A tryptophan on one of the target's helices was the most distinctive residue of this binding site, offering a broad aromatic face beside a stretch of leucines, isoleucines and methionines. The target was a bacterial HTH hxlR-type domain-containing protein, and the binder a helical minibinder of 71 residues.

Target sequence: MQTNTDTERASCIVERTLDVIGGRWKVLILRELFQGVKRFNELQRALKGITQKMLTQQLREMESHGIVHREIYLQVPPKVEYSLTPLGESLKPIIDAMHEWGVKYLNQNN

Starting binder sequence: SSFTRRLQRRFLRERRRRVRRRAREQGIDPESVAMLLKILDKIEQLLERAADQDEAQAEQLLRFFMSLFGS

Folding the sequences together gives this model.
């Protein structure tokens, strides 16, 4: 079990480094969509703690930037799916590097 | 376009400066700092390749990264 001093120092460093790398939810959404096509509830379930409002906002921004594609299938009941555009797929090496950094950093501090 | 390229260079320069400054202030180890800067290098390479192929896509990517690192 970690001591309070070591835990505080490690938590502080990780949070500050993640602030430099960027938005927590966008990176996590990309990692889910690299696995394949997802529905909204699948994404929300995978991203523990995200609210429906926040997930909607993030997906809309990523769609407006050409990273995420939203497809509506007109059937009964309607189906909505999210996937990555070719531009979104091109982010994979960068997202992989961010993940690798996070794993390495956490291992060094534990 | 030359405007988009200027904005891209200024954005990445400022992000690199902020990483180094925060690393000094927070005592982040040099290896972790080097890895963060390498991620910014990968972003720069992607933006440059996109700009060579499709300026509209390069602009979209730049806006995405500005959103990603913004508030």
């Amino acid at each position: 079990m970690q001591t309070n001093t070591d835990t505080e120092r490690a938590s502080c460093i990780v949070e500050r480094t993640l602030d430099v790398i960027g938005g927590r939810w966008k990176v996590l959404i990309l990692r889910e969509l690299f696995q394949g096509v997802k529905r909204f509830n699948e994404l929300q379930r995978a991203l523990k703690g995200i609210t429906q409002k926040m997930l909607t906002q993030q997906l809309r921004e990523m769609e407006s930037h050409g990273i995420v594609h939203r497809e509506i299938y007109l059937q009964v009941p309607p189906k909505v799916e999210y996937s990555l555009t070719p531009l979104g797929e091109s982010l994979k090496p960068i997202i992989d590097a961010m993940h690798e950094w996070g794993v390495k950093y956490l291992n060094q501090n534990n | 376009s030359s405007f988009t390229r200027r904005l891209q260079r200024r954005f990445l320069r400022e992000r690199r400066r902020r990483v180094r400054r925060r690393a000094r202030e927070q005592g982040i180890d040099p290896e972790s700092v080097a890895m963060l800067l390498k991620i910014l290098d990968k972003i720069e390479q992607l933006l440059e390749r996109a700009a060579d192929q499709d300026e509209a896509q390069a602009e979209q990517l730049l806006r995405f990264f500005m959103s990603l690192f913004g508030s």

All structures and outcomes here were computed, and none was backed by experiment. Each candidate was made from the best design so far, called the parent sequence, and compared with it. Substitutions always refer to the binder.

The first candidate combined Leu61→Ala and Ser67→Glu in the binder's third helix, where Leu61 had rested on the target's Leu87 and Ser67 had hydrogen-bonded to its Lys26. Predicted affinity fell sharply. Ala61 still reached Leu87, but the binder's Gln60 no longer did. Glu67 lost the hydrogen bond and lay against the target's His65, close to its Glu61. Charge repulsion and thinner packing may both have contributed.

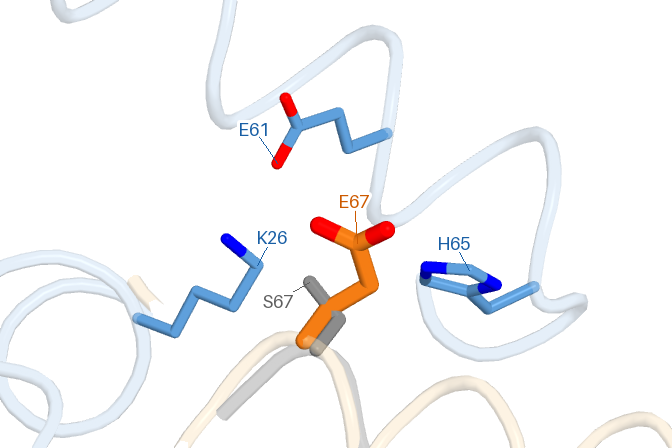
Ser67→Glu near the target's Lys26, Glu61 and His65, with the old side chain gray, the new one orange and target residues blue. In every panel, a dashed line is a polar contact in that particular model; the description keeps to bonds found in a majority of the models.

Ile43→Ala shortened a second-helix side chain that had packed against the target's Ile94. The candidate ranked lower. Alanine only grazed Ile94, and the binder's Gln60 lost touch with the target's Leu87. A methyl group was probably too small to cover this hydrophobic surface.

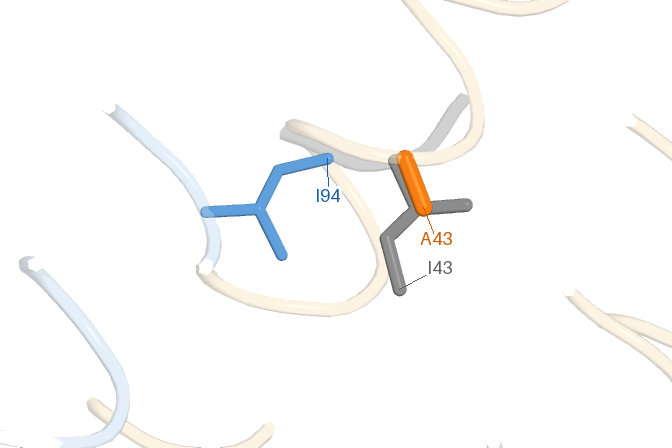
Ile43→Ala beside the target's Ile94.

Arg63→His altered a third-helix residue that had just brushed the target's His65. The modelled interface was essentially unchanged, and the parent sequence stayed. Histidine made the same marginal contact, suggesting that little depended on this side chain.

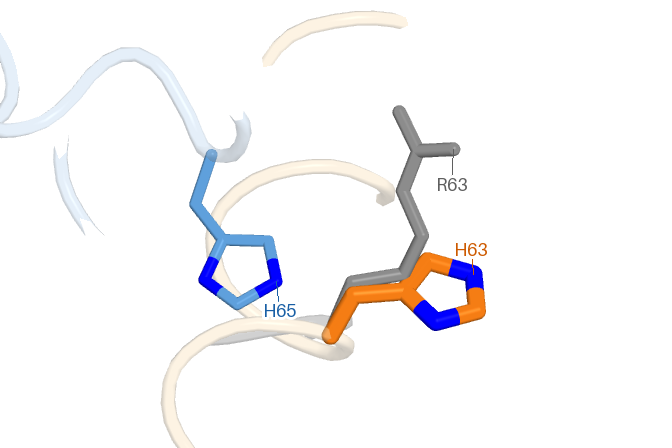
Arg63→His beside the target's His65.

In the second helix, Ile39→Arg replaced a residue lying on the target's Ala97 and Met98. This candidate came out far behind in the prediction and could not be placed reliably on the target. A long, charged side chain was presumably a poor match for a nonpolar patch, where it would shed water with little in return.

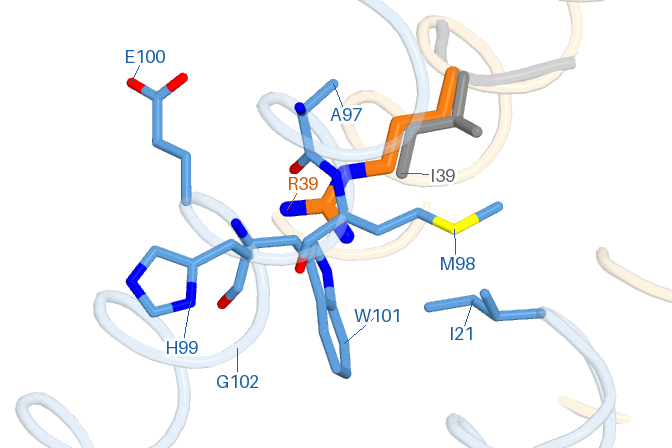
Ile39→Arg overlaid on the parent's pose, with target residues including Ala97, Met98 and Trp101.

Phe64→Thr changed a third-helix ring that had nestled among the target's Lys26, Leu30, Met62, His65, Ile67 and Leu91. The modelled interface deteriorated severely, leaving no trustworthy binding arrangement. Threonine, small and partly polar, probably could not fill the largely hydrophobic pocket.

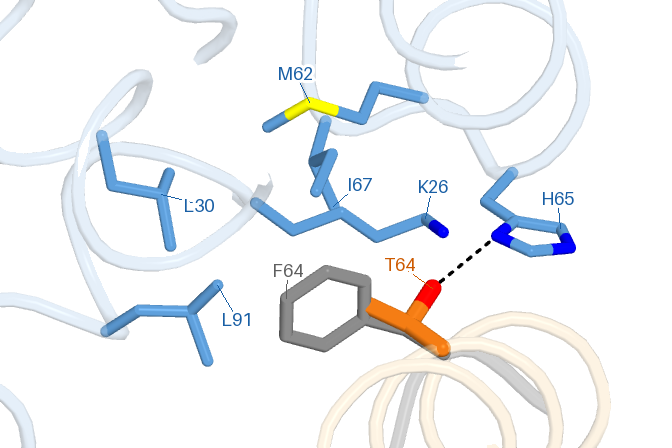
Phe64→Thr among the target's Lys26, Leu30, Met62, His65, Ile67 and Leu91.

Leu61→Met and Ser67→Trp came together, replacing the leucine on the target's Leu87 and the serine bonded to its Lys26. Predicted affinity fell. Met61 kept the Leu87 contact, Trp67 spread over the target's Lys26, Gln58, Glu61, Met62 and His65, and the binder's Gln60 gained a hydrogen bond to the His65 backbone. However, the binder's Leu46 came off the target's Ile94, and its Leu68 off Gly23. The added bulk may have shifted the binder, trading established contacts for new ones.

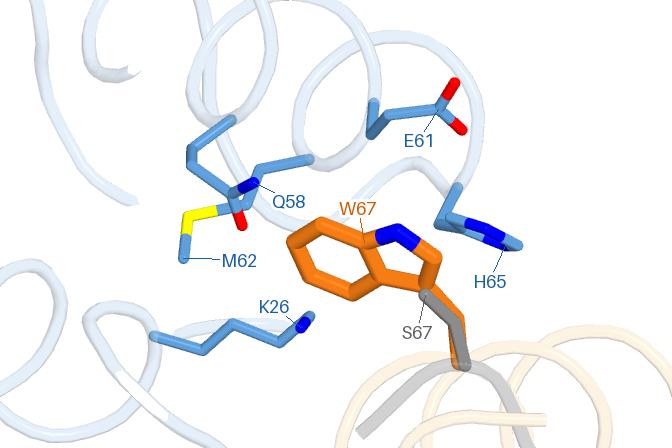
Ser67→Trp with the target's Lys26, Gln58, Glu61, Met62 and His65.

Leu61→Val and Ser67→Lys varied the same contacts with the target's Leu87 and Lys26. The candidate ranked far lower, and its position on the target was uncertain. Valine is shorter than leucine and less suited to a helix, while lysine could have been repelled by Lys26, but the two effects could not be separated.

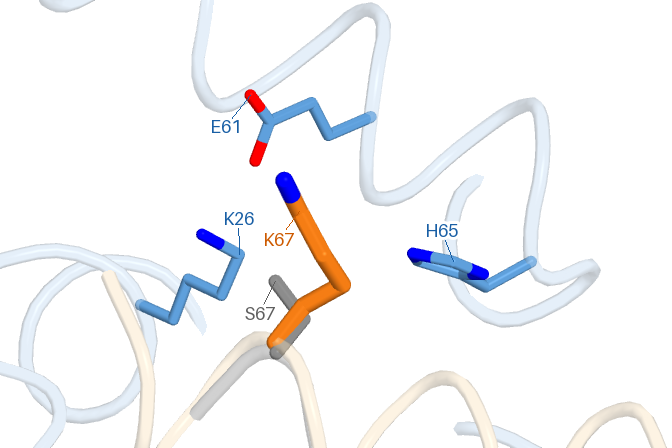
Ser67→Lys near the target's Lys26, Glu61 and His65.

Ile43→Trp enlarged the side chain facing the target's Ile94. Predicted affinity fell steeply. Tryptophan reached the target's Leu91 as well as Ile94, and the binder's Ile39 gained contact with Trp101. Yet the binder's Phe65 lost both Leu91 and Ile94, and its Gln60 left the target's His65. The indole apparently crowded out a neighbour, so together with the alanine result it suggested a space suited to a medium-sized side chain.

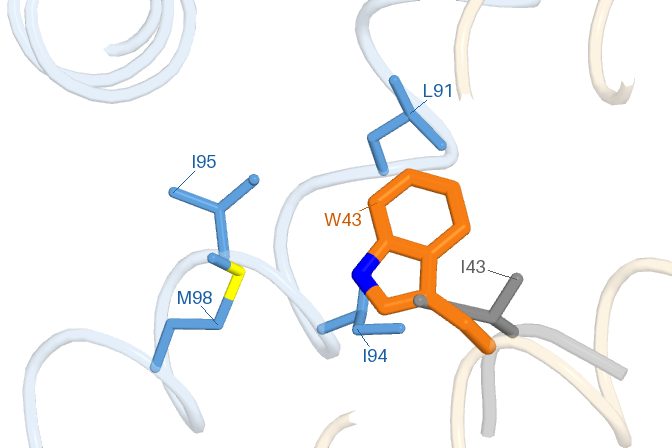
Ile43→Trp with the target's Leu91, Ile94, Ile95 and Met98.

Arg15→Glu and Gln57→Ala were made together. Arg15, in the first helix, had no consistent contact with the target, while Gln57, in the third, had leaned on its Leu87. The modelled interface improved, and this candidate became the parent sequence. Glu15 only skimmed the target's Ile21, and Ala57 its Leu87, so the contacts did not explain the gain. Glutamate might have relieved repulsion in an arginine-rich helix, and alanine favors helices, but neither was tested alone.

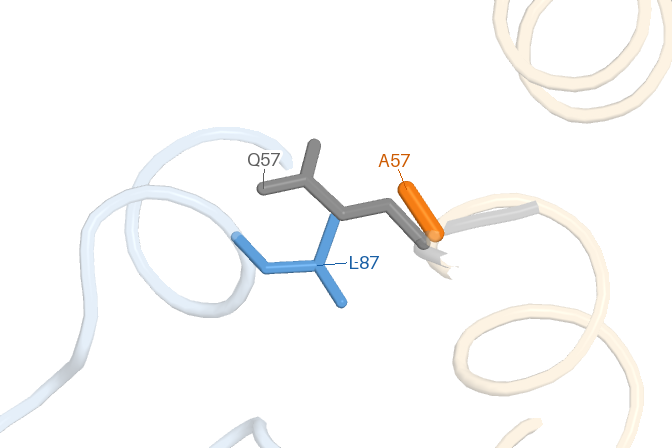
Gln57→Ala beside the target's Leu87.

Leu46→His changed a second-helix residue that, in the new parent sequence, rested on the target's Ile94. Predicted affinity rose, and the substitution was carried forward. His46 kept that contact while packing against and hydrogen-bonding to the target's Ser90, and the binder's Ile39 now reached Trp101. Histidine likely suited this boundary between nonpolar and polar surface because its ring can both pack and bond to a hydroxyl.

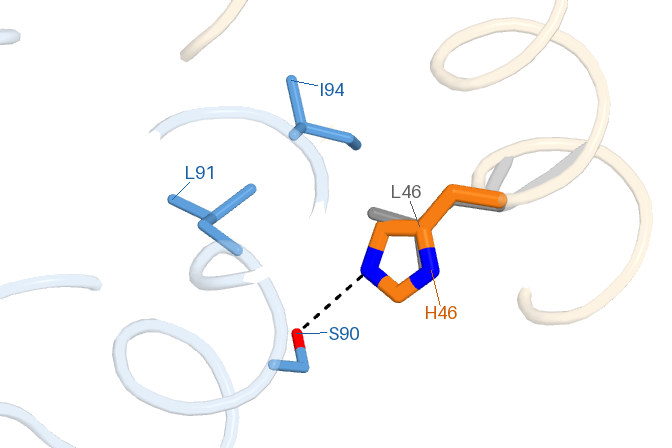
Leu46→His with the target's Ser90, Leu91 and Ile94.

Ile43→Ala was then tried in this background, where the isoleucine still lay on the target's Ile94. It came out far behind in the prediction. Alanine again made only a glancing contact, and the nearby His46 evidently did not make up for the missing hydrophobic bulk.

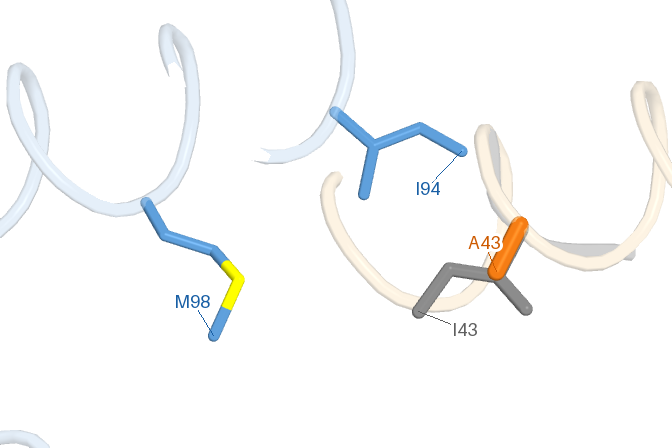
Ile43→Ala with the target's Ile94 and Met98.

Ser32→Ala and Met35→Asp lay early in the second helix. Ser32 had touched the target's Trp101 and Tyr105, with a backbone hydrogen bond to Trp101, and Met35 had packed on its Lys104. Predicted affinity held about level, and neither substitution was kept. Ala32 preserved the serine's contacts, as a backbone bond needs no hydroxyl. Asp35 formed a salt bridge with Lys104 and both touched and hydrogen-bonded to Tyr105, which the binder's Ile28 no longer reached. The new polar bonds may only have offset the lost packing and the cost of shedding water.

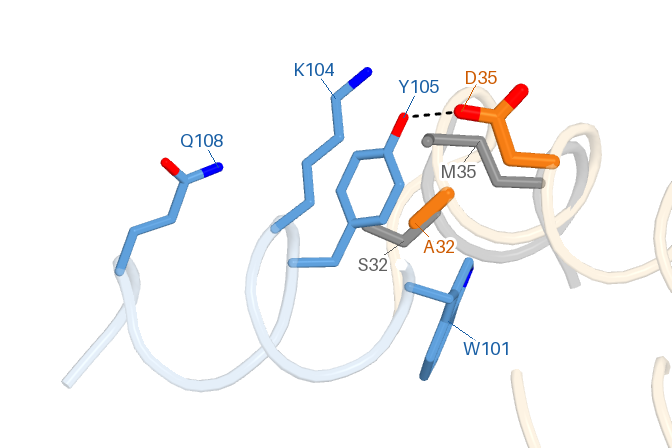
Ser32→Ala and Met35→Asp with the target's Trp101, Lys104, Tyr105 and Gln108.

Ile28→Tyr fell in the loop between the first two helices, where isoleucine had sat against the target's Trp101 and Tyr105. The modelled interface deteriorated. Tyrosine retained both partners and added the target's Val20, so the contacts alone did not account for the decline. A large ring may have been awkward for the loop to accommodate.

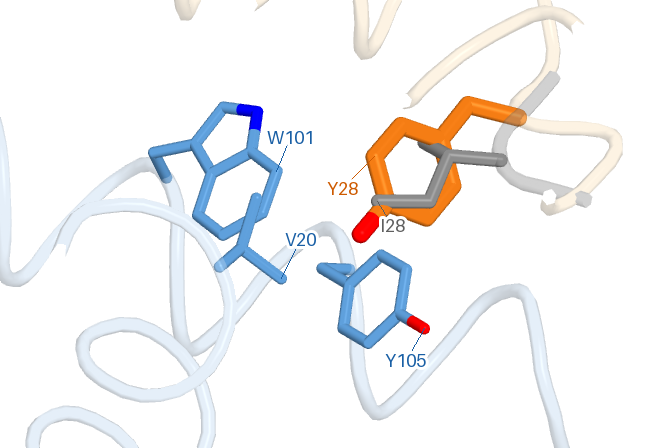
Ile28→Tyr with the target's Val20, Trp101 and Tyr105.

Another candidate paired Ile43→Ala, opposite the target's Ile94, with Gln60→Gly, at a third-helix residue that had packed on its His65 and Leu87. It ranked much lower. Ala43 scarcely met Ile94, and Gly60 kept only a faint contact with His65. The binder's Ser67 settled against the target's Lys26, but its Ile39 lost Trp101. Glycine tends to loosen helices, though Ile43→Ala alone had already caused a large drop, leaving glycine's share unknown.

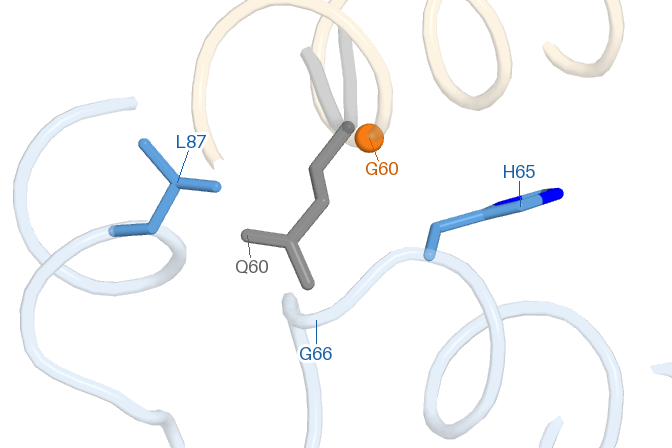
Gln60→Gly with the target's His65, Gly66 and Leu87.

Ile28→Phe returned to the loop residue lying on the target's Trp101 and Tyr105. The candidate came out behind in the prediction. Like tyrosine, phenylalanine kept those contacts and added the target's Val20, and here the binder's Ile39 lost Trp101. Since both rings fared similarly, their size or shape was a likelier cause than tyrosine's hydroxyl.

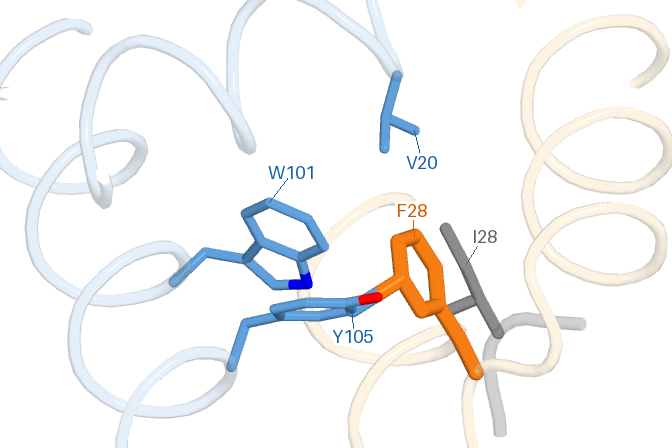
Ile28→Phe with the target's Val20, Trp101 and Tyr105.

Ser32→Asn was combined with His46→Leu, changing the serine against the target's Trp101 and Tyr105 and the histidine against its Ser90 and Ile94. Predicted affinity fell. Asn32 kept the backbone bond and the Tyr105 contact and gained a hydrogen bond to the target's Gln108, but stopped packing on Trp101. Leu46 touched only Ile94. Losing the Ser90 bond was a plausible cause, given histidine's earlier gain, although asparagine may also have contributed.

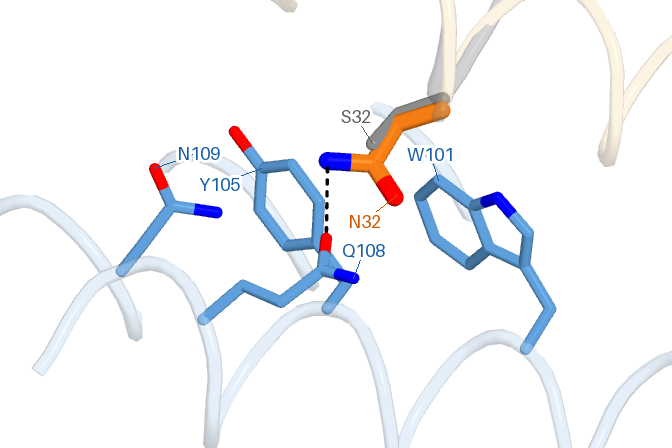
Ser32→Asn with the target's Trp101, Tyr105, Gln108 and Asn109.

Phe64→His and Ser67→Tyr altered the ring in the pocket around the target's Leu30, Met62 and Leu91, and a serine that by now only brushed its Lys26, Glu61 and His65. The modelled interface deteriorated greatly, with no dependable placement of the binder. As with threonine, a smaller and more polar residue probably served the pocket poorly, but tyrosine's bulk could have mattered too.

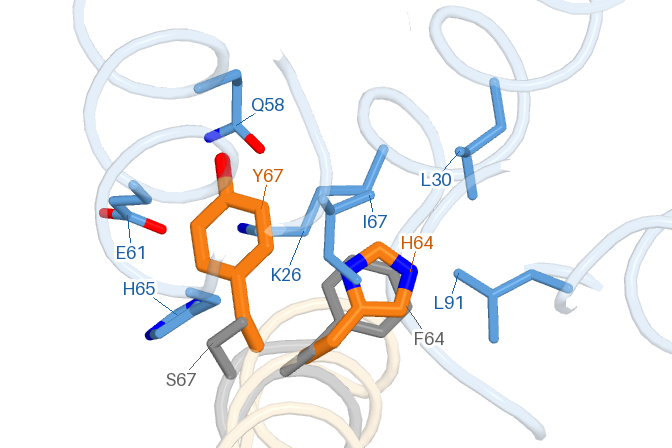
Phe64→His and Ser67→Tyr overlaid on the parent's pose, with target residues including Lys26, Leu30, Glu61, His65 and Leu91.

Met66→Arg changed a third-helix residue with no persistent target contact. The candidate ranked lower. Arginine made no lasting contact either, so any cause was presumably indirect, perhaps extra positive charge on an already arginine-rich binder.

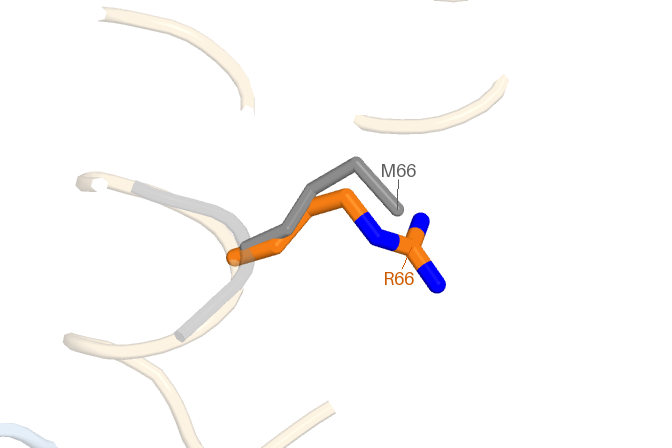
Met66→Arg, with no target residue close enough to be drawn.

Val19→Tyr and Leu68→Gln affected the first and third helices. Val19 had lightly touched the target's Val20, while Leu68 had packed on its Gly23 and Lys26 and made a backbone-to-backbone hydrogen bond with Gly23. Predicted affinity fell a long way, and no convincing complex emerged. Glutamine could in principle keep a backbone bond, so lost nonpolar packing at position 68, crowding by Tyr19, or both seemed more likely reasons.

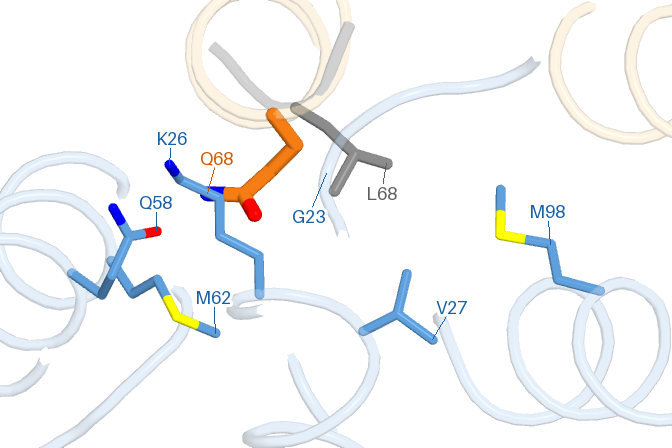
Leu68→Gln overlaid on the parent's pose, with target residues including Gly23, Lys26 and Val27.

The best design overall carried Arg15→Glu, Leu46→His and Gln57→Ala. It ranked higher than the starting design, and its interface was predicted with confidence.

Final binder sequence: SSFTRRLQRRFLREERRRVRRRAREQGIDPESVAMLLKILDKIEQHLERAADQDEAAAEQLLRFFMSLFGS

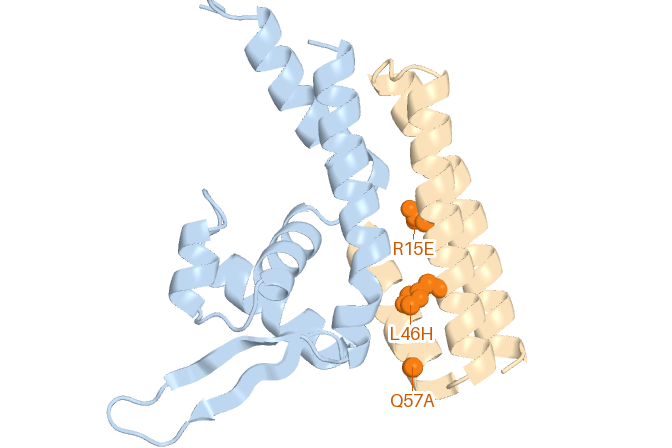
The final complex, with the target pale blue, the binder pale orange and the side chains that differ from the start as orange spheres.

For this target, the predictions favored a hydrophobic core supplied by the binder's second and third helices. They preferred phenylalanine at position 64, in the pocket lined by the target's Leu30, Met62, Ile67 and Leu91, and medium-sized aliphatic side chains at 39, on Ala97 and Met98, and at 43, on Ile94. The binder's Leu36, Phe65 and Phe69 completed this surface but were never varied. Its Leu61, Ser67 and Leu68 were changed only in combinations, all of which ranked lower, so the evidence for keeping each was less direct.

At the rim, the predictions favored histidine at 46, able to bond with the target's Ser90, and isoleucine over an aromatic ring at 28, beside its Trp101 and Tyr105. Glu15 and Ala57 were favored as a pair, while position 63 tolerated histidine and positions 32 and 35 tolerated alanine and aspartate together. The predictions argued against arginine at 39 or 66, small or polar residues at 64, and either shrinking or greatly enlarging Ile43. Extra contacts brought no predicted benefit when they came at the expense of existing packing.